The target is 2-amino-4-hydroxy-6-hydroxymethyldihydropteridine pyrophosphokinase from Bacteroidota: MASVFLLLGSNLGNREQFLTDAIGRIESEIAPVLQASSVYQTQSWGNEGQPDYLNQVVLIKVELPPADLLAKLLHIENDLGRERREKWGSRVIDLDILFYGDKIIDQPGLHIPHPRLHLRRFTLEPLAEIAPDFIHPTQKKSVLQLKNDLNDVLIVKKL

The starting design is an 84-residue minibinder: QLEPIRIRIRGNGVRVRLGDDSIEASYRTFERQIFRDPEIYPLFLAALERATIRVRDGDADIELHPESRAELEAFADFFELEIQ

Computed backbone of the complex, before any changes:
Amino acid sequence: MASVFLLLGSNLGNREQFLTDAIGRIESEIAPVLQASSVYQTQSWGNEGQPDYLNQVVLIKVELPPADLLAKLLHIENDLGRERREKWGSRVIDLDILFYGDKIIDQPGLHIPHPRLHLRRFTLEPLAEIAPDFIHPTQKKSVLQLKNDLNDVLIVKKL
Amino acid sequence: QLEPIRIRIRGNGVRVRLGDDSIEASYRTFERQIFRDPEIYPLFLAALERATIRVRDGDADIELHPESRAELEAFADFFELEIQ
């Protein structure tokens, strides 16, 4: 079994309910959620106004290969977001793989660890809440160290 | 010679512009769509190496300079922008 950290995000509709629904689908279709971070709100302060994202990180353990896990996550996204299909619009739900154990995978459509997680406060804040000591396999730093090294000034508020 | 693709990142928002046409997205959506597209992601990384980039306190202005009509068309199609 591999420890997997997933990032859940929503910026359309009843965002907290969509996070809850996504967790329910992950538990029923993939694996029990062993830990979940608080929900974090990302606030915009630019003129390119977008609804604020809610973000949450969860830990699961799986035997599924990473590609099969991704396929299940995409299915859940499509199912929950069936009525909102605009590519560049607001998102009902996004489910991203942050880590799959210590694996490093760079394939078309499947990049693990997530290639940008170490650069984003909206990811590192919830991740550091539940896994501060986890070592990023390519950055060779703990999640807490990555968060403390951030230059990202985006406001992220724990709810 | 080819029209540049202009990307403006401000806070949680991103605007992508080609000539008079544009789209807006959240930064998270912008990254995710690029990351998940197996054709676009490597093209985008290569284009960033040639791009004009200005970064300031989490904000950024990026100009991608396509090297060919085919590259411009791939980005325009991906971003759902019309080539003028």

The binder's first helix lies in a site with an acidic cluster (target E77, D94, D96), aromatic walls (Y53, F122), a basic edge (R116, R120) and a histidine-proline patch (H111, H114, P115). Its third strand and third helix gather around target W88, on a loop. All structures and binding effects here come from computation, not from measurement. Mutations are always in the binder, and each mutant is built from and compared with the incumbent, the best design so far.

Mutant 1 carries E31Y and Y41W. E31, on the first helix, forms salt bridges with target R116 and R120, while Y41, on the second, rests against target H111. The pair is predicted to be deleterious. No reliable bound arrangement emerges, so lost charge pairing and added bulk are only possible explanations.

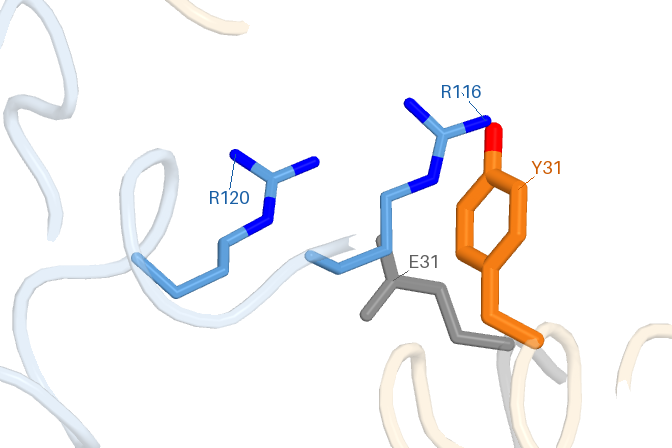
E31Y beside target R116 and R120, with the old side chain gray, the new one orange and target residues blue. Each close-up shows one of several predicted models, with close polar atoms joined by dashes; only those that persist from model to model count as bonds in the text.

Mutant 2 carries V14N and T29D. V14, on the second strand, grazes target E48; T29, on the first helix, hydrogen-bonds to target Y53 and touches W88. Predicted binding is weaker, and the binder cannot be placed with confidence. An aspartate may be unwelcome near the target's acidic cluster.

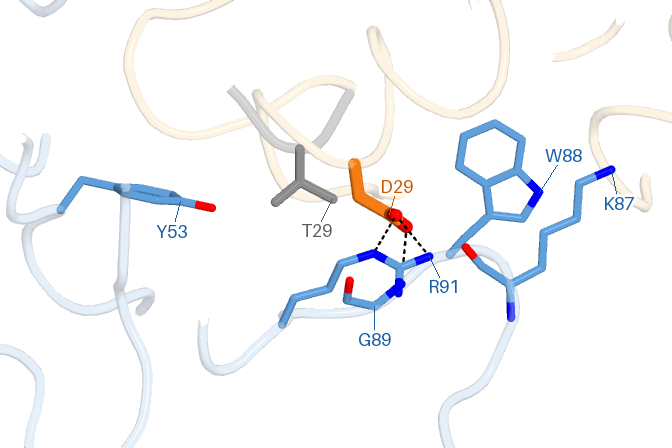
T29D with target Y53, W88 and R91.

Mutant 3 changes the first helix with R28Q and F35Y. R28 pairs with target D94 and D96, hydrogen-bonds to N55 and contacts L7, Y53 and F122. F35 lies on the histidine-proline patch. This mutant outperforms the start in silico and becomes the incumbent. Q28 gives up the salt bridges but keeps target N55, Y53 and F122, while Y35 holds the patch and adds a hydrogen bond to target D96. Binder R36 loses its bridge to target E77. A smaller neutral amide may be easier to bury, with the new hydroxyl helping to satisfy D96, but neither mutation is tested alone.

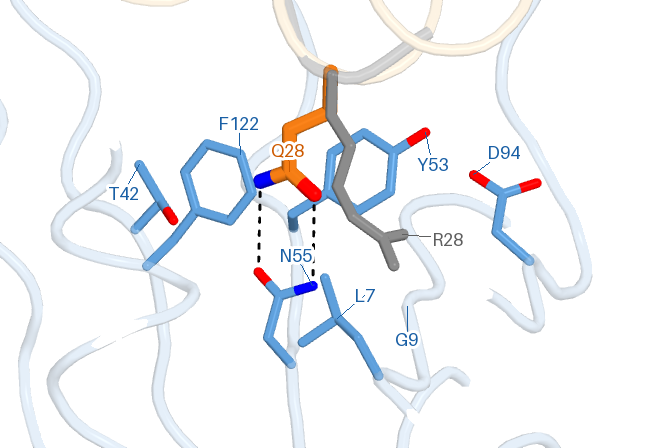
R28Q among target L7, Y53, N55, D94 and F122.

Mutant 4 carries Q28M and Y35F, at residues that hydrogen-bond to target N55 and D96, respectively. It is a poorer predicted binder. M28 still meets target Y53 and F122, and F35 contacts H114 and R116, but neither hydrogen bond survives. This suggests that packing alone does not replace the polar contacts of this pair.

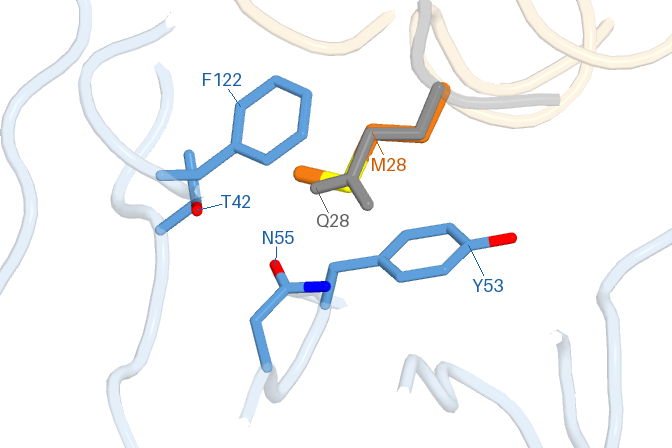
Q28M with target T42, Y53, N55 and F122.

Mutant 5 carries R32K and Q33Y, on the first helix. R32 forms salt bridges across the acidic cluster; Q33 hydrogen-bonds to the backbone of target K87 and touches W88. The mutant underperforms in silico. K32 keeps the bridges, and Y33 keeps the backbone bond while adding another to target R91, although binder T29 loses contact with W88. These largely preserved contacts do not explain the decline.

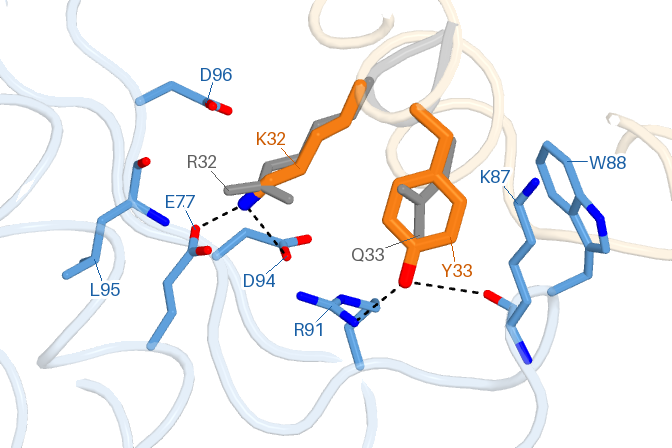
R32K and Q33Y with target E77, K87, W88, R91, D94 and D96.

Mutant 6 has the loop mutations G58E and E80W. G58 brushes target V153, and E80 lies against target K87 and W88. Predicted binding is weaker. W80 keeps the same partners, while E58 hydrogen-bonds to the V153 backbone but sits near target D152. Repulsion between the acids may outweigh the new bond.

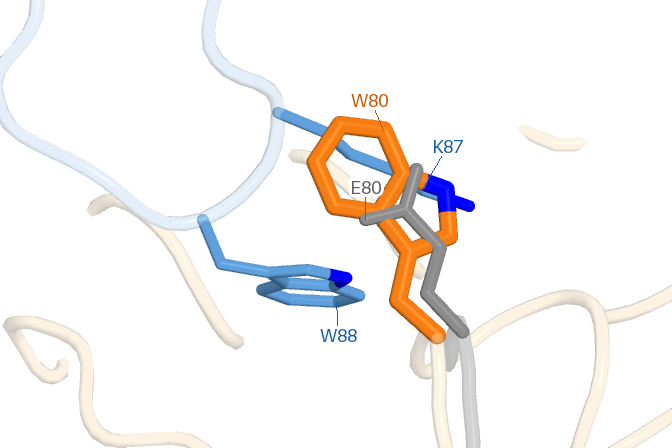
E80W beside target K87 and W88.

Mutant 7 carries T29I and E31W. T29 hydrogen-bonds to target Y53 and contacts W88 and R91; E31 pairs with the basic edge. The combination is predicted to be neutral, and the incumbent stays. I29 lies against target W88, S90 and R91, W31 rests on R116, and the backbone of binder G11 gains a hydrogen bond to target R120. The new contacts may offset the polar ones lost.

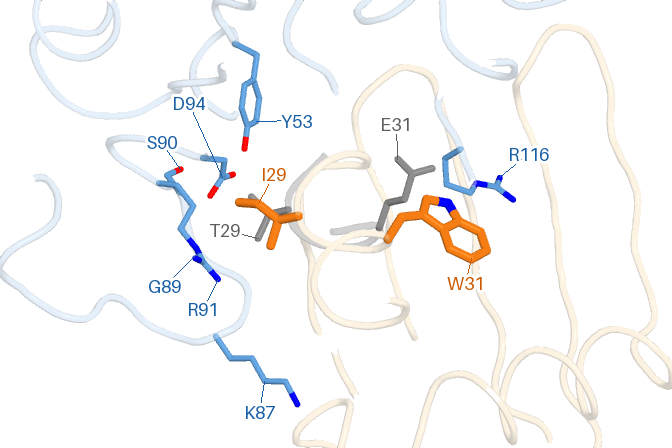
T29I and E31W with target Y53, S90, R91 and R116.

Mutant 8 carries A25M and T29E. A25, on the third strand, touches target W88, as does T29 alongside its bond to Y53. The mutations are predicted to be deleterious. M25 stays on W88, and E29 gains a salt bridge to target R91 but loses Y53 and approaches D94. Binder Q33 also loses its bond to target K87. As with T29D, negative charge seems poorly suited here.

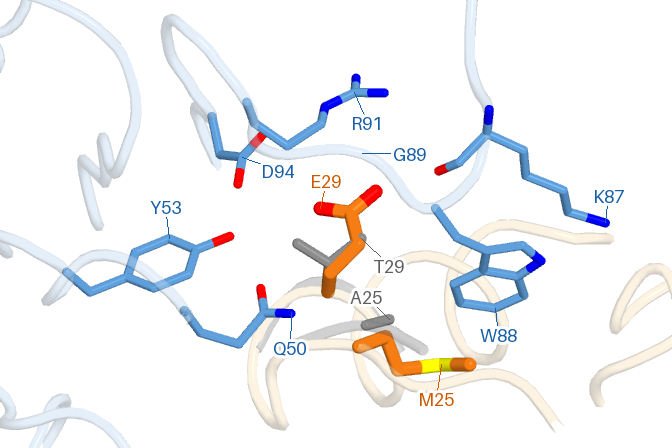
T29E and A25M with target Y53, W88, R91 and D94.

Mutant 9 carries R10A and Y41F. R10, on the first strand, has only glancing contact with target W45 and E48, and Y41 sits on target H111. This is a poorer predicted binder. A10 contacts W45, and F41 contacts H111 and P115, while the bridge from binder R8 to target E48 disappears. The contacts give no clear cause.

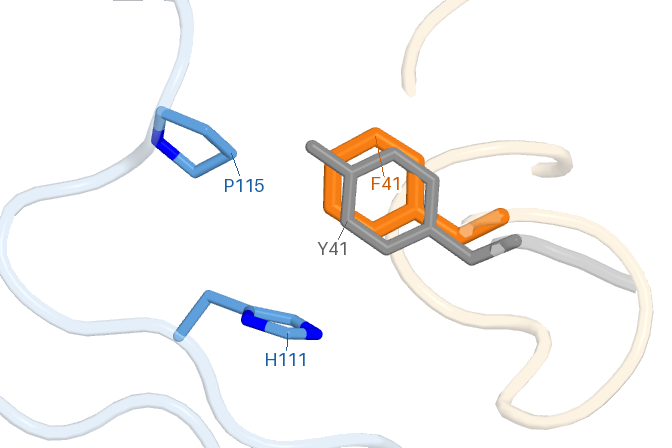
Y41F beside target H111 and P115.

Mutant 10 carries Q28I and R32N. Q28 hydrogen-bonds to target N55 beside the aromatic walls, and R32 engages the acidic cluster. Predicted binding is weaker. I28 keeps the aromatic contacts without the hydrogen bond, and N32 scarcely reaches target D94 and D96. Binder R36 regains target E77, which apparently cannot make up for these losses.

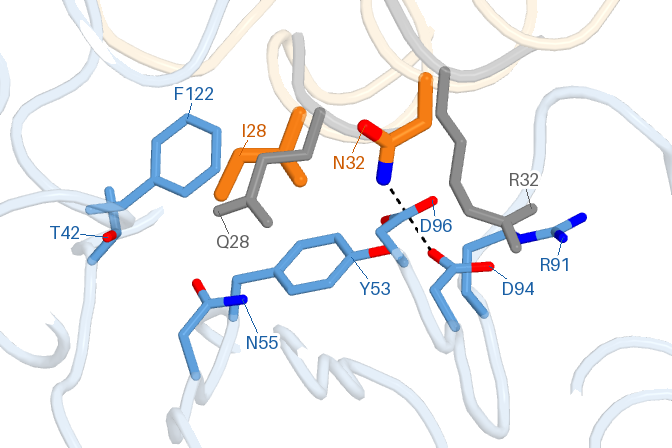
R32N and Q28I with target Y53, N55, D94, D96 and F122.

Mutant 11 carries Q28R and T29D, replacing the hydrogen-bond partners of target N55 and Y53. It is a far poorer predicted binder, with no dependable bound structure. It undoes part of mutant 3 and repeats the aspartate of mutant 2, so both mutations may contribute.

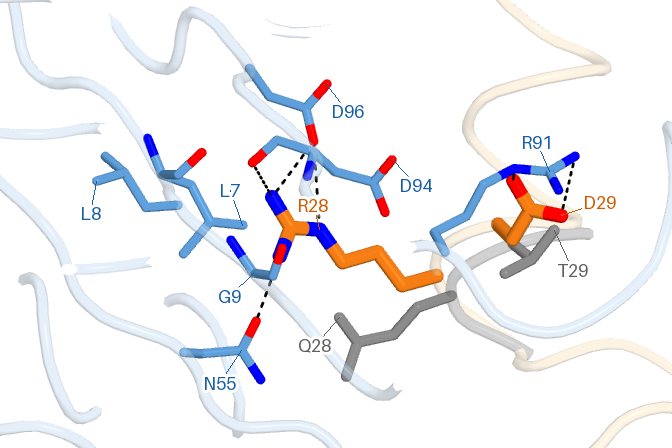
Q28R and T29D with target N55, R91, D94 and D96.

Mutant 12 carries N12Q and E31R. N12, in a loop, skims target residues including T42, S44 and L154; E31 pairs with target R116 and R120. Predicted binding is much weaker, and the binder's placement is uncertain. Setting an arginine against the target's arginines is a plausible cause, though an effect of N12Q cannot be excluded.

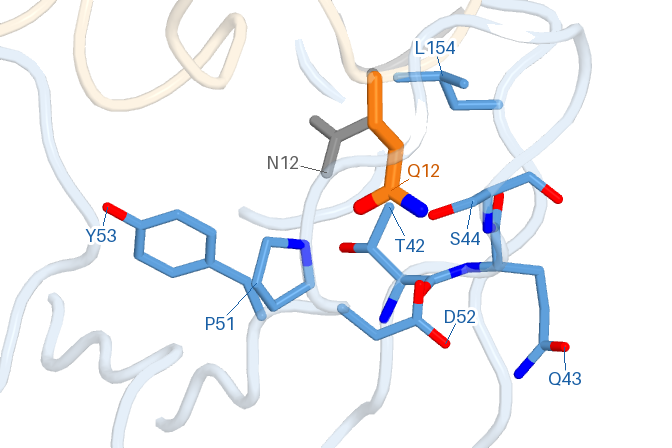
N12Q, overlaid on the incumbent's pose, with target T42, S44, Y53 and L154.

Mutant 13 carries Y35D and R36Q, on the first helix. Y35 covers the histidine-proline patch and hydrogen-bonds to target D96, with which R36 forms a salt bridge. The pair is predicted to be strongly deleterious. D35 only grazes target G109, H111 and R116, and Q36 hardly reaches G109. Losing both the ring's packing and these links to D96 probably accounts for the large drop.

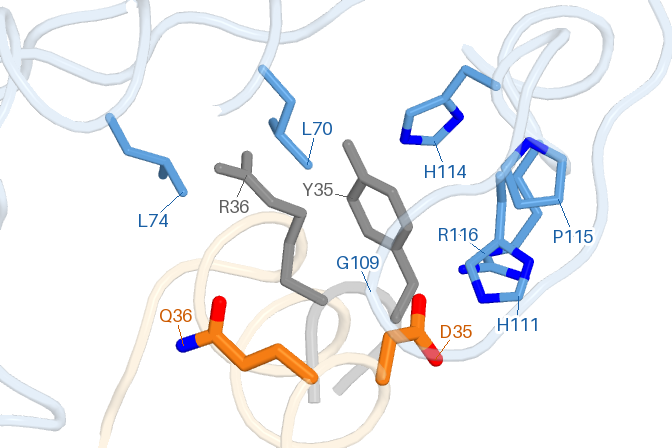
Y35D and R36Q with target G109, H111, H114, P115 and R116.

Mutant 14 carries Y27L and D57G. Y27, on the first helix, hydrogen-bonds to target R116 and R120 and lies against R120 and F122. D57, in a loop, brushes target V153. Predicted binding is stronger, and this becomes the incumbent. L27 rests on R120 without the hydrogen bonds, and G57 lightly touches target N151, D152 and V153. No new contact clearly explains the gain; removing an acid near D152 or freeing the loop might help.

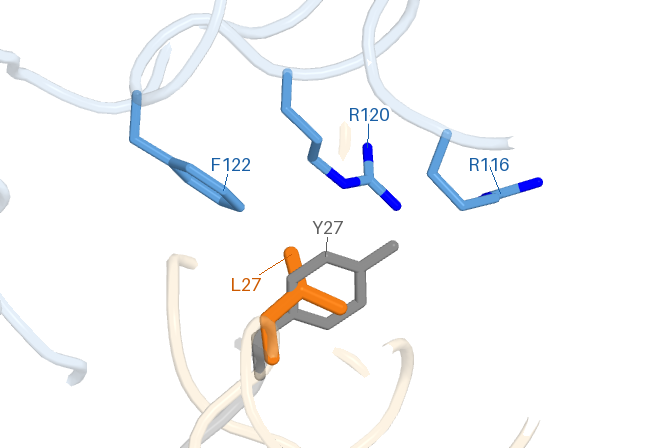
Y27L beside target R116, R120 and F122.

Mutant 15 carries E24Y and P38F. E24, on the third strand, sits near the like charge of target E48, and P38, in a loop, touches target P108. The mutant underperforms in silico. Y24 skims target Q50 and W88, and F38 contacts P108 and G109. Losing proline's restraint on the loop may cost more than relieving the repulsion returns.

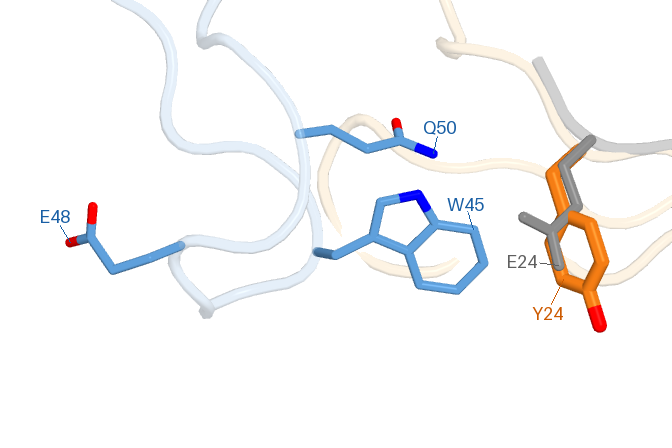
E24Y with target W45, E48 and Q50.

Mutant 16 has the loop mutations G11F and P38M. G11 grazes target L154, and P38 rests on target P108. It is a poorer predicted binder. The larger side chains find no new partners, while binder F78 loses its backbone bond to target W88 and binder E80 slips off that tryptophan. This again fits a structural role for P38, although losing the glycine could also matter.

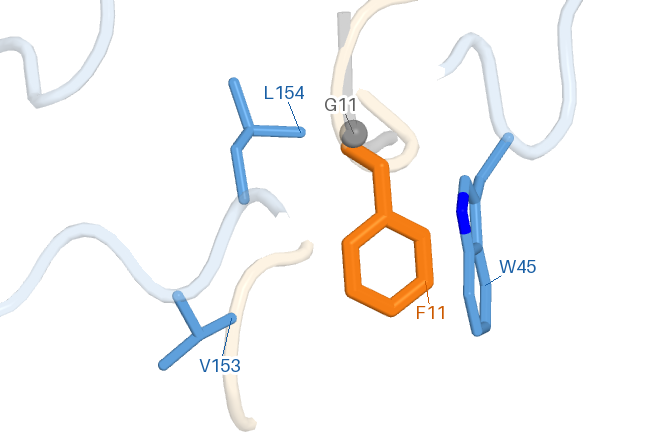
G11F with target W45, V153 and L154.

Mutant 17 carries E24P and V55E. E24 lies near target E48, while V55, on the fourth strand, has no persistent target contact. The pair is predicted to be beneficial and is carried forward. P24 lightly touches target W88, E55 still has no steady partner, and binder G57 gains a backbone-to-backbone hydrogen bond with target V153. That bond and relief of the E48 repulsion may both help, though mutant 15 shows that removing the charge does not guarantee a gain.

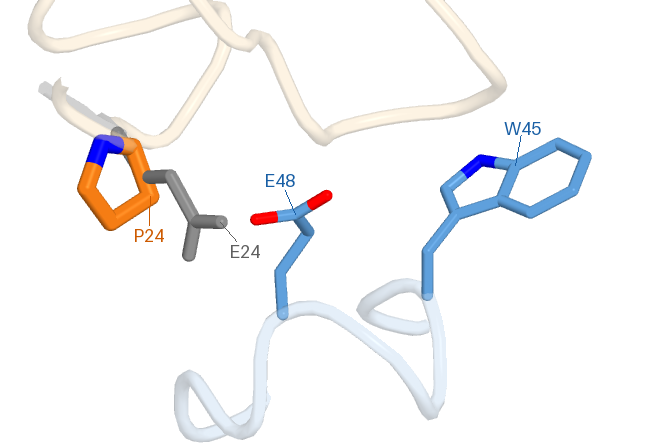
E24P with target W45 and E48.

Mutant 18 carries I23V and Y41I. I23, on the third strand, contacts target W88, and Y41 lies across target H111 and P115. The mutant underperforms by a wide margin in silico. V23 keeps W88, but I41 retains only H111, and binder Y35 loses both its bond to target D96 and its contact with H114. Y41 may therefore help hold Y35 in position.

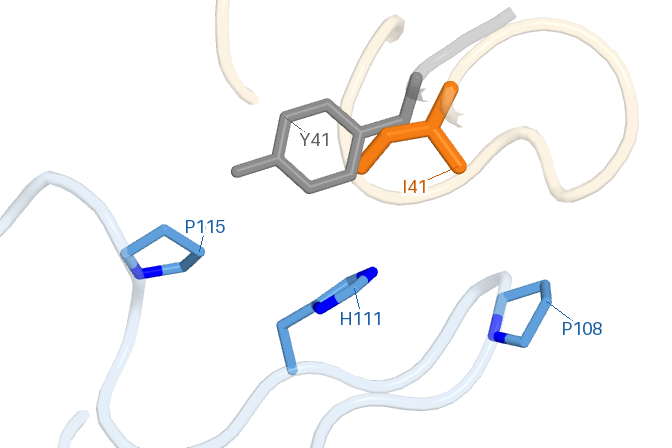
Y41I with target P108, H111 and P115.

The best design is mutant 17, a far better predicted binder than the start, with E24P, Y27L, R28Q, F35Y, V55E and D57G: QLEPIRIRIRGNGVRVRLGDDSIPASLQTFERQIYRDPEIYPLFLAALERATIRERGGDADIELHPESRAELEAFADFFELEIQ

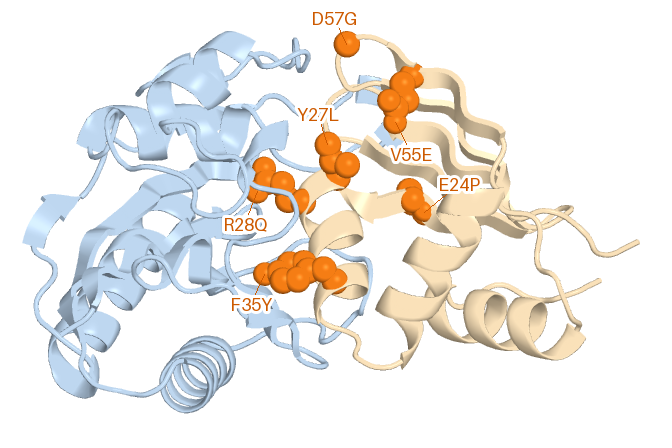
The whole final complex, with the target pale blue, the binder pale orange and side chains that differ from the start as orange spheres.

The predictions favor a first helix that matches each part of the site, although paired mutations leave individual contributions inferred. At binder position 28 they favor a neutral amide that bonds to target N55 beside Y53 and F122. They favor arginines at 32 and 36 for the acidic cluster, and tyrosines at 35 and 41 for the histidine-proline patch, with Y35 also reaching target D96. Binder L27 and E31 suit the basic edge and T29 suits target Y53, though isoleucine at 29 with tryptophan at 31 does about as well.

Around that core, the favored design surrounds target W88 with binder I23, A25, Q33, F78, F79 and E80, keeps proline at 38, and lets the backbone of G57 meet target V153. The predictions argue against acids at binder position 29 or near target E48 and D152, against positive charge at 31, and against trading the polar contacts at 28 and 35 for hydrophobic packing alone.